# Antibody side chains at the WIF domain of Dnt

A helical tyrosine, ringed by acidic and aromatic antibody side chains, marked the modelled binding site on the WIF domain of tyrosine-protein kinase Dnt from Drosophila melanogaster. The binder was an antibody Fv, and each round applied several replacements to the best version so far, called the working design. Nothing was measured in a laboratory: all structures were predicted, and each effect was judged from a computed assessment of the interface.

Target sequence: VFLNPVEVMRLLGVSAEVYYVREGHINNYALNFIVPVPANVKDISFTWQSLAGRGLPYSINVVSSDQEVLPRPAINVSHSGEIPTTIQTWSIALKCSGLKAAEVDVTVSLEVVLNRSLNNVTHLVFRRKKIC

Starting design: VH: QVQLVQSGAEVKKPGSSVKVSCKASGYDFDEYPLHWVRQAPGQGLEWIGVIIRFLDAAAYNQKFKGRATITADKSTSTAYMELSSLRSEDTAVYYCARDDGPYRDFIHGLAVWGQGTLVTVSS VL: QIQLTQSPSSLSASVGDRVTITCSASSSSSFLYWYQQKPGKAPKAWIYKTSNRSSGVPSRFSGSGSGTDYTLTISSLQPEDFATYYCQQNYGIHYTFGGGTKVEIK

Structure prediction before any mutation:
């Protein structure tokens, strides 16, 4: 799972890729960084690909800390399914209600099943601070 | 105790380059972004850019893009800011500064500053 | 990107005066910060996220504002408050400082 250069430029203003997981290695420093989402940015995106030679089962949950300011974020992929073996980018719409200005925490939880018989599940949490 | 200790004052000729160092201690150097800010004599603060070690990335004020290069050496916990094609208006005190916002909560602004490095550009 | 305009650029005031400094942003943001700087010293973080005082900042300092217009208020000016104050805002990880407001003894 990573942020492609277009997304990194939109959110952070740098030309880079930000890898949260690469070749089985989890970048905890990147995961722990709360990414600010500027007021004029209406969505956030993520890019993933299974390198296991097969799809990997996943589940996604997205939570807004203030439903009045940032109503239910809308994801454009299924909340459960399989991470494809080809590269895919998906997004979450973050549309402010316009009722008041506030900073809203957005938590994206991703679970990936590596081995069902061993209950080997990787849990990743991506944190964003949306400015509304 | 978190500290940022900068290299000493420098005198440079127009057209040359300067590289200012900033040694960090008392925290995990990879965990926090490190910023560079300058102040010309009698003038205000001007943001130059930031390095984000855990993203292997740097960002710059557009005014300095193409002239400023911010790098870091993890083994020595030292950041560097290099400014090329120096002019007299680049005479300033150059600061490194760390954001004091914990990664799980709030960005508290630039709370930890180096002592500053005077760079004088004169013909 | 973001332009920050501080007003006034300087002011003279007496101990005990109420002082108000303004900062106007070219676009809306909720990340506004204030710094205090004394001559020959590095700036000190003073107010974070518009209205929160940094550790050790006296209660006579208050920040307020929203949208594009922000203020720093000193309710009763003290001798140690004579300094230059800067506003700062970020867009993503890009930072911008205001031009500063010098507060001098009358």
């Amino acid at each position: 799972v990573f942020l492609n250069p277009v997304e990194v430029m939109r959110l952070l203003g740098v030309s880079a890729e930000v890898y949260y997981v690469r070749e089985g290695h989890i970048n905890n420093y990147a995961l722990n960084f709360i990414v600010p989402v500027p007021a004029n940015v209406k969505d956030i995106s993520f890019t993933w690909q299974s390198l296991a030679g097969r799809g990997l089962p996943y589940s996604i949950n997205v939570v807004s800390s203030d439903q009045e300011v940032l109503p239910r974020p809308a994801i454009n992929v299924s909340h459960s399914g399989e991470i494809p073996t080809t590269i895919q980018t998906w997004s979450i719409a973050l549309k402010c209600s316009g009722l008041k200005a506030a900073e809203v925490d957005v938590t994206v939880s991703l679970e990936v099943v590596l081995n069902r018989s061993l209950n080997n599940v990787t849990h990743l949490v991506f944190r964003r601070k949306k400015i509304c | 105790q978190v500290q940022l200790v900068q290299s000493g004052a420098e005198v440079k000729k127009p057209g040359s380059s300067v590289k200012v160092s900033c040694k960090a201690s008392g925290y995990d150097f990879d965990e926090y972004p490190l910023h560079w800010v300058r102040q010309a004599p009698g003038q205000g603060l001007e943001w130059i850019g930031v390095i984000i070690r855990f993203l292997d990335a740097a960002a710059y004020n557009q005014k300095f893009k193409g002239r400023a290069t911010i790098t870091a050496d993890k083994s020595t916990s030292t950041a560097y800011m290099e400014l090329s094609s120096l002019r007299s208006e680049d005479t300033a005190v150059y600061y490194c500064a760390r954001d004091d916002g914990p990664y799980r909560d709030f960005i508290h602004g630039l709370a930890v500053w180096g002592q500053g490095t005077l760079v004088t550009v004169s013909s | 990107q973001i332009q920050l305009t501080q007003s006034p650029s300087s002011l003279s005031a007496s101990v005990g005066d109420r002082v108000t400094i303004t900062c106007s942003a070219s676009s809306s943001s909720s990340f506004l910060y204030w710094y205090q700087q004394k001559p020959g010293k590095a700036p000190k973080a003073w107010i974070y996220k518009t209205s929160n005082r940094s550790s050790g900042v006296p209660s006579r300092f208050s920040g307020s504002g929203s949208g594009t217009d922000y203020t720093l208020t000193i309710s009763s000016l003290q001798p140690e408050d004579f300094a230059t104050y800067y506003c700062q805002q970020n867009y993503g990880i890009h930072y911008t400082f205001g031009g500063g407001t010098k507060v001098e003894i009358k």

Numbering is sequential along each chain and follows no antibody scheme. Binder residues carry VH or VL, and residues without a prefix belong to the target.

At the start, target Y29 formed a hydrogen bond with VH D28 and lay against VH D30, VH E31 and VH F54. CDR-H2 also covered the hydrophobic V14, V18 and F33. VL reached from L12 and G13 to P38, E103 and I131, with a salt bridge between VL K49 and E103.

## Round 1: VH D28->W, VH A57->L, VL S30->F, VL Y91->L

These replacements were predicted to diminish binding and were dropped. VH D28 had hydrogen-bonded to Y29, VH A57 had rested on V14 and VL Y91 on P38, while VL S30 had grazed I131. The variant could not be placed reliably, so lost polar pairing and added bulk were only possible causes.

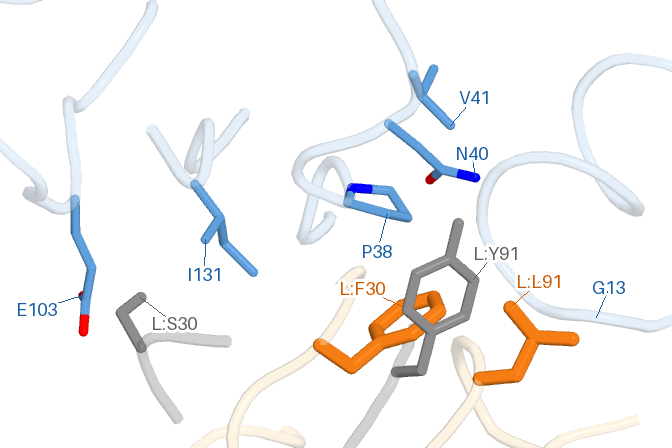
VL Y91->L and VL S30->F are shown with P38, N40, E103 and I131, with old side chains gray, new ones orange and target residues blue. Throughout, dashed lines are the polar contacts of just the one model drawn; the text follows the consensus of the predictions, so the two can differ.

## Round 2: VH L55->Y, VH A59->H, VL I93->G

This variant ranked lower than the starting design. VH L55 had contacted V18, VL I93 had covered L12, and VH A59 had skimmed G13 and V14. No dependable structure emerged, but glycine has no side chain to lay against L12 and may also have loosened CDR-L3.

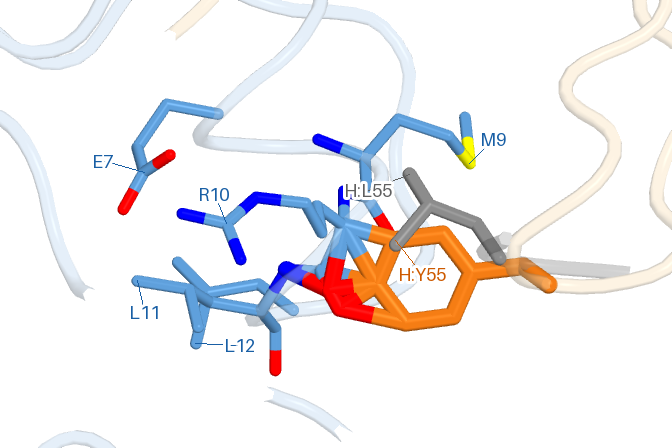
VH L55->Y is shown with E7 and M9 through L12, with the old binder laid onto the new pose.

## Round 3: VH D105->A, VH F106->Y

Predicted binding was slightly improved, and both replacements entered the working design. VH D105 had made only marginal contact with I34 and K129, and the alanine lightly touched F33. VH F106 had scarcely reached K129, whereas the tyrosine settled against P36. Aromatic rings pair well with proline, and removing a charge beside hydrophobic residues may also have helped.

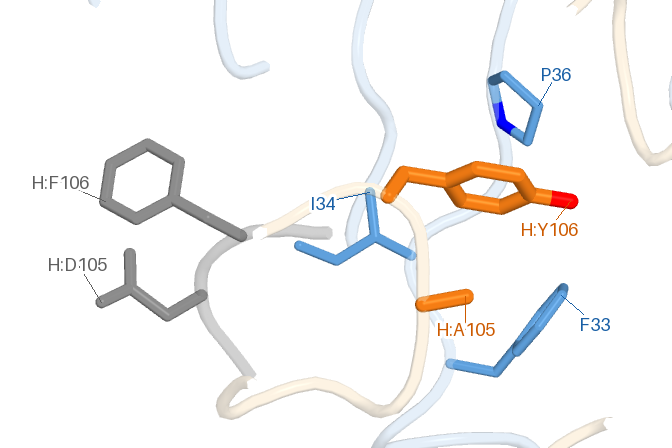
VH F106->Y and VH D105->A are shown with F33, I34 and P36, with the old binder laid onto the new pose.

## Round 4: VL S30->N, VL F31->H

The modelled interaction got weaker, and the pair was discarded. VL F31 had leaned on E103, with VL S30 at the fringe of E103 and I131. A smaller, more polar ring may have covered this surface less well, although the new arrangement was uncertain.

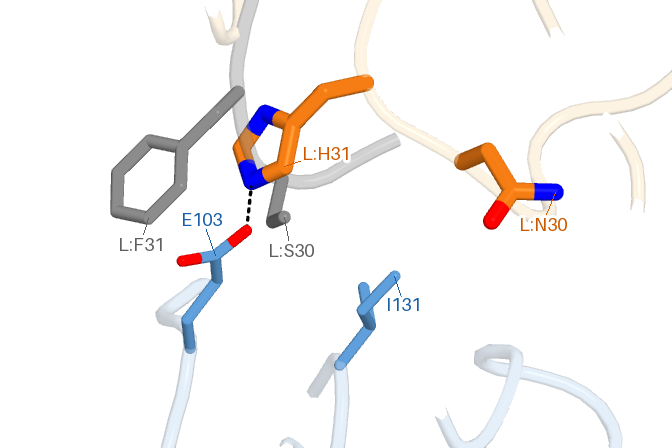
VL F31->H and VL S30->N are shown with E103 and I131.

## Round 5: VH D28->V, VH F54->V, VH Y103->Q, VL Y91->S

This set ranked far lower than the working design. VH F54 had nestled among Y29, A30 and F33, and VH Y103 had lain against I34 and R127. VL Y91 had met P38 and hydrogen-bonded to N40. Losing these rings, along with the bond from VH D28 to Y29, plausibly explained why no convincing complex formed in the model.

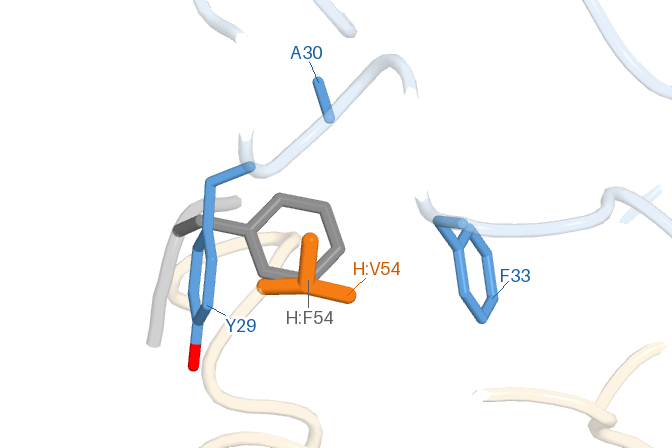
VH F54->V is shown with Y29, A30 and F33.

## Round 6: VH R104->Q, VH Y106->L, VL S30->H, VL Y91->V

Predicted binding was reduced, so the working design stood. VH R104 had contacted N32, VL S30 had been peripheral, and VH Y106 and VL Y91 had faced P36 and P38, respectively. The new geometry was unresolved, but aliphatic side chains offer no flat face to a proline, and valine could not keep the hydrogen bond to N40.

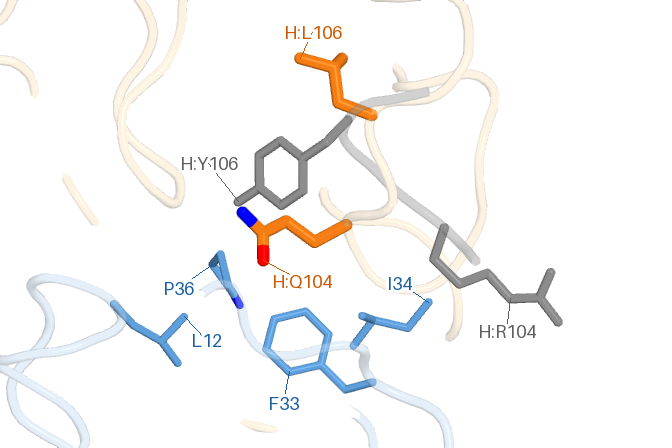
VH R104->Q and VH Y106->L are shown with L12, F33, I34 and P36, with the old binder laid onto the new pose.

## Round 7: VH F54->Y, VH Y103->Q, VH Y106->L, VL Y91->L

The modelled interaction got much weaker, and nothing was kept. The tyrosines facing I34, P36 and P38 were removed together. VH position 54 stayed aromatic but gained a hydroxyl, which may have fitted poorly among Y29, A30 and F33. Without a trustworthy structure, the cause remained open.

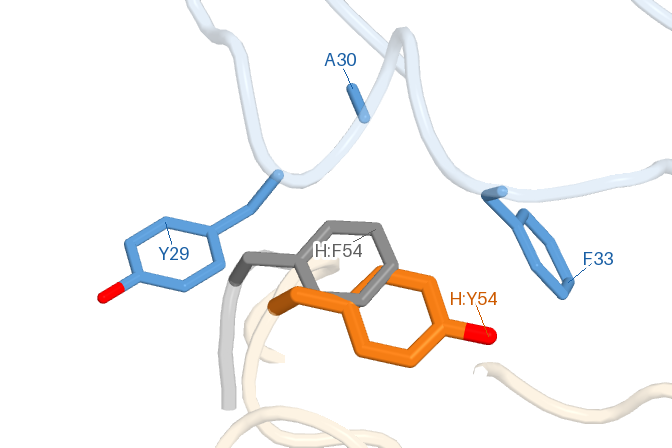
VH F54->Y is shown with Y29, A30 and F33.

## Round 8: VL S30->Y, VL F31->Y, VL L32->M, VL Y91->E

These replacements ranked lower and were set aside. VL S30 and VL F31 had been near E103, while VL L32 had made no consistent target contact. The model gave no clear placement, though exchanging the VL Y91 ring for a carboxylate beside nonpolar P38 was a plausible liability.

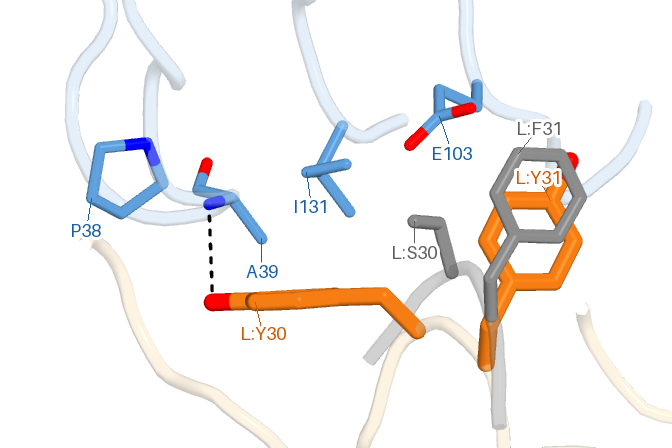
VL S30->Y and VL F31->Y are shown with P38, A39, E103 and I131.

## Round 9: VH L55->F, VL S30->Y, VL G92->K

This combination was predicted to boost binding slightly and was carried forward. Where VH L55 had reached only V18, phenylalanine also met L12, A30 and F33, apparently filling a hydrophobic hollow. VL Y30 lay on P38, whereas the serine had only brushed E103 and I131. VL G92 had hardly touched the target, but lysine ran along R10 through G13 and hydrogen-bonded to the M9 backbone.

Elsewhere, VH A105 gained contact with I34, and VL S29 formed a backbone hydrogen bond with A39. However, VH F54 left A30 and VL Y91 left P38, which may have limited the gain.

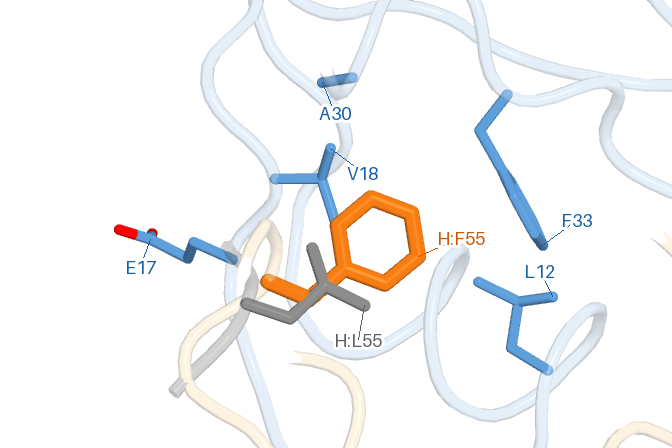
VH L55->F is shown with L12, V18, A30 and F33.

## Round 10: VH D30->N, VH A105->F, VL S29->V

Predicted binding was reduced relative to the new working design. VH D30 had flanked Y29, VH A105 had sat against I34, and the VL S29 backbone had bonded to A39. Phenylalanine may have been too large for the alanine's space, but the structure was too uncertain to confirm this.

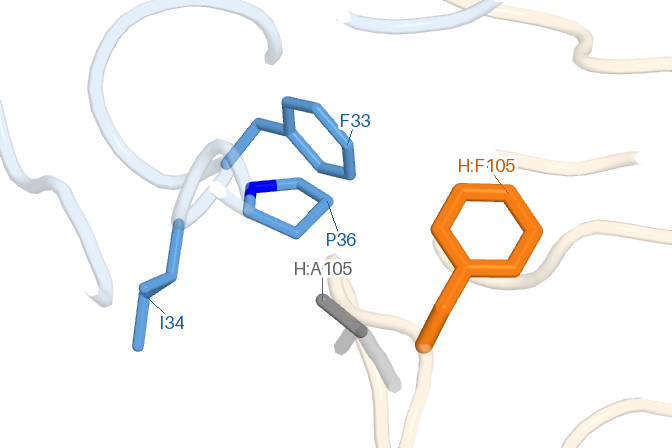
VH A105->F is shown with F33, I34 and P36.

## Round 11: VH D30->L, VH A105->Y

The pair ranked lower and was not retained. VH L30 still contacted Y29, but VH Y105 lay on P36 instead of I34, and the binder shifted. VH Y103 exchanged its packing against I34 for F33 and a backbone bond to I34, and VH R104 reached I34. Meanwhile, VL S29 lost A39 and VL Y30 lost P38. Bulk at VH position 105 may thus have displaced VL.

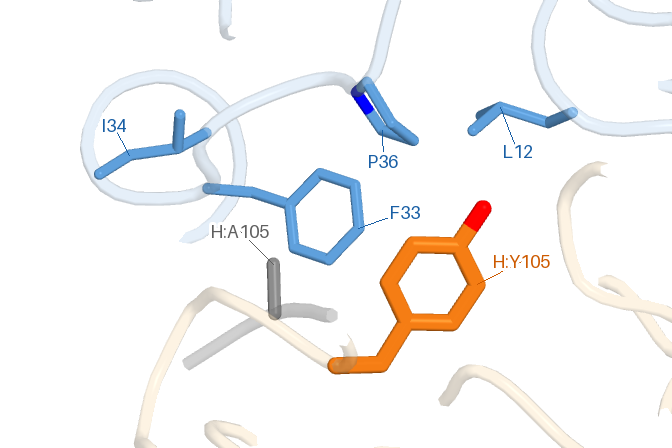
VH A105->Y is shown with L12, F33, I34 and P36.

## Round 12: VH F55->L, VH A105->S, VL F31->Y, VL S54->E

The modelled interaction got weaker, leaving the working design in place. Leucine at VH position 55 kept V18 but gave up L12, A30 and F33, consistent with the hollow suiting a ring. VH S105 only grazed F33 and I34, VL Y31 kept E103 but not I131, and VL position 54 stayed out of contact. New contacts elsewhere, including VH Y106 with L12, apparently did not compensate.

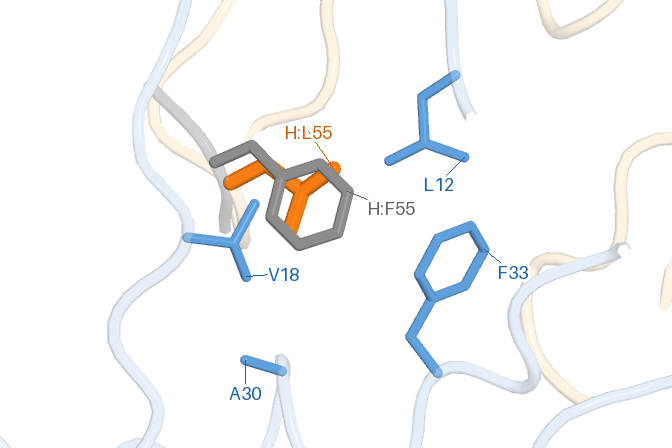
VH F55->L is shown with L12, V18, A30 and F33.

## Round 13: VL I93->Q, VL H94->T

These replacements were predicted to diminish binding and were rejected. VL I93 had held L12 through packing and a backbone hydrogen bond, and VL H94 had bonded to the G13 backbone. No reliable complex was obtained. Glutamine may have been too polar for L12, or threonine too short to reach G13.

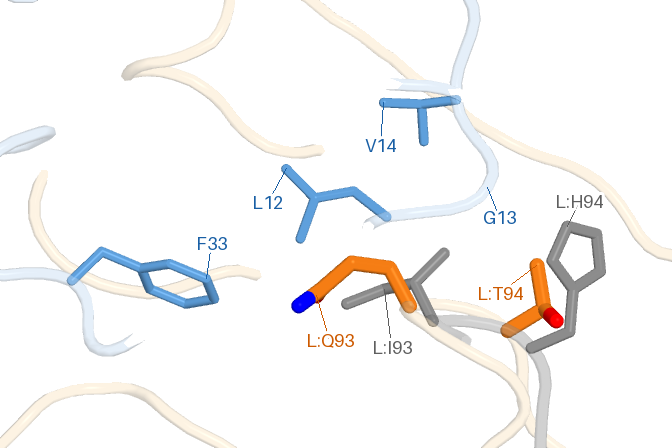
VL I93->Q and VL H94->T are shown with L12, G13, V14 and F33.

## Round 14: VH A57->I, VH R104->S, VL F31->Y, VL H94->R

Predicted binding was greatly improved, and this variant became the working design. VH I57 offered V14 a larger hydrophobic surface than alanine had, VH position 104 remained marginal, and VL R94 preserved the bond to the G13 backbone. VL Y31 gave up I131 but added a hydrogen bond to E103, a natural partner for its hydroxyl.

VL Y30 also gained P36, VL Y91 regained P38, and VL K92 bonded to the R10 backbone. CDR-H3 packing against I34 and the bond from VL S29 to A39 were lost. VL F31->Y had appeared in the lower-ranked variants of rounds 8 and 12, so it could not take sole credit.

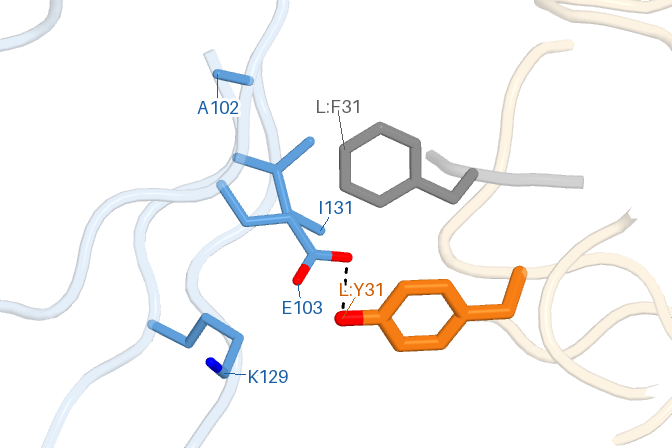
VL F31->Y is shown with A102, E103, K129 and I131.

## Round 15: VH Y106->R, VL Y91->S

This variant ranked lower and was dropped. The tyrosines had rested on P36 and P38, respectively, and neither new side chain held a steady contact. CDR-H3 made new contacts with N32, F33 and I34, but these seemingly did not offset the loss of the rings.

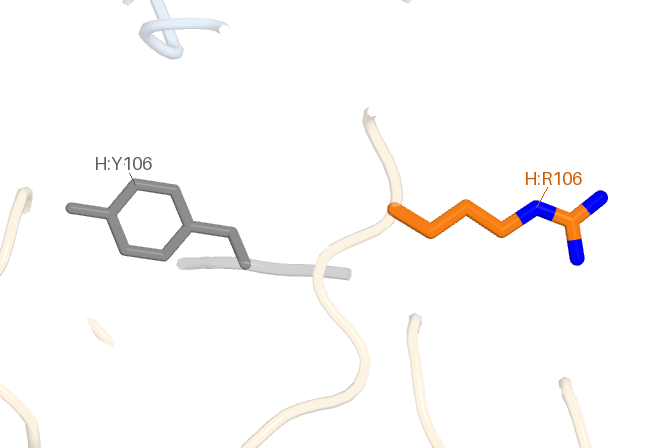
VH Y106->R is shown with the old binder laid onto the new pose and no target residue near enough to draw.

## Round 16: VH F54->N, VL Y30->W

Predicted binding was sharply reduced, and neither replacement was kept. VH F54 had fitted against Y29, A30 and F33, with a backbone hydrogen bond to N27, while VL Y30 had spanned P36, P38 and I131. The variant's position was unclear. Asparagine probably could not substitute for the hydrophobic ring, and tryptophan may have crowded the prolines.

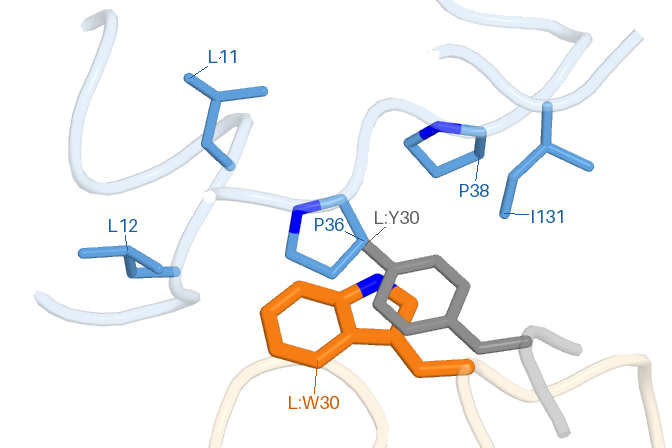
VL Y30->W is shown with L11, L12, P36, P38 and I131.

## The final design

The round 14 design was the best overall. It ranked far higher than the start, had a confidently predicted interface, and combined the replacements of rounds 3, 9 and 14.

Final design: VH: QVQLVQSGAEVKKPGSSVKVSCKASGYDFDEYPLHWVRQAPGQGLEWIGVIIRFFDIAAYNQKFKGRATITADKSTSTAYMELSSLRSEDTAVYYCARDDGPYSAYIHGLAVWGQGTLVTVSS VL: QIQLTQSPSSLSASVGDRVTITCSASSSSYYLYWYQQKPGKAPKAWIYKTSNRSSGVPSRFSGSGSGTDYTLTISSLQPEDFATYYCQQNYKIRYTFGGGTKVEIK

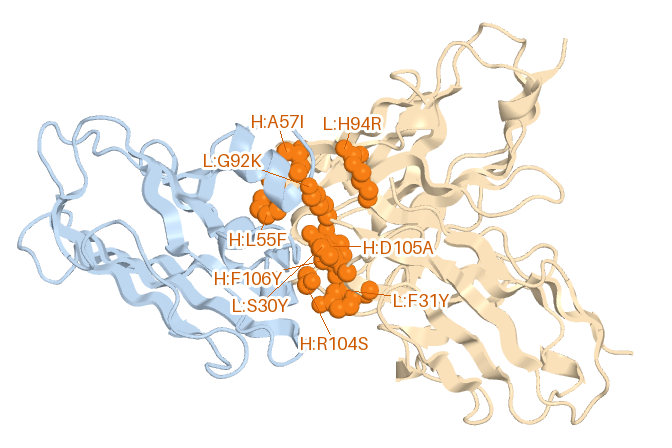
The final complex is shown with the target pale blue, the binder pale orange and side chains that differ from the start as orange spheres.

## What this target wants from a binder

No replacement was tested alone, so preferences at single positions are inferences. In VH, the predictions favored phenylalanines at positions 54 and 55 against the patch formed by L12, V18, Y29, A30 and F33. These were supported by VH D28 bonding to Y29, isoleucine at VH 57 on V14, a small alanine at VH 105, and tyrosine at VH 106 on P36.

In VL, the predictions favored tyrosines at positions 30 and 91 over the target's prolines, and another at VL 31 bonding to E103. Hydrophobic VL I93 covered L12, flanked by the long hydrogen-bond donors VL K92 and VL R94, which reached the R10 and G13 backbone.

The predictions disfavored replacing VH F54, a change shared by every large drop. Variants also ranked lower whenever they removed the ring from VH 106 or VL 91, put an aromatic at VH 105, or gave up the isoleucine at VL 93.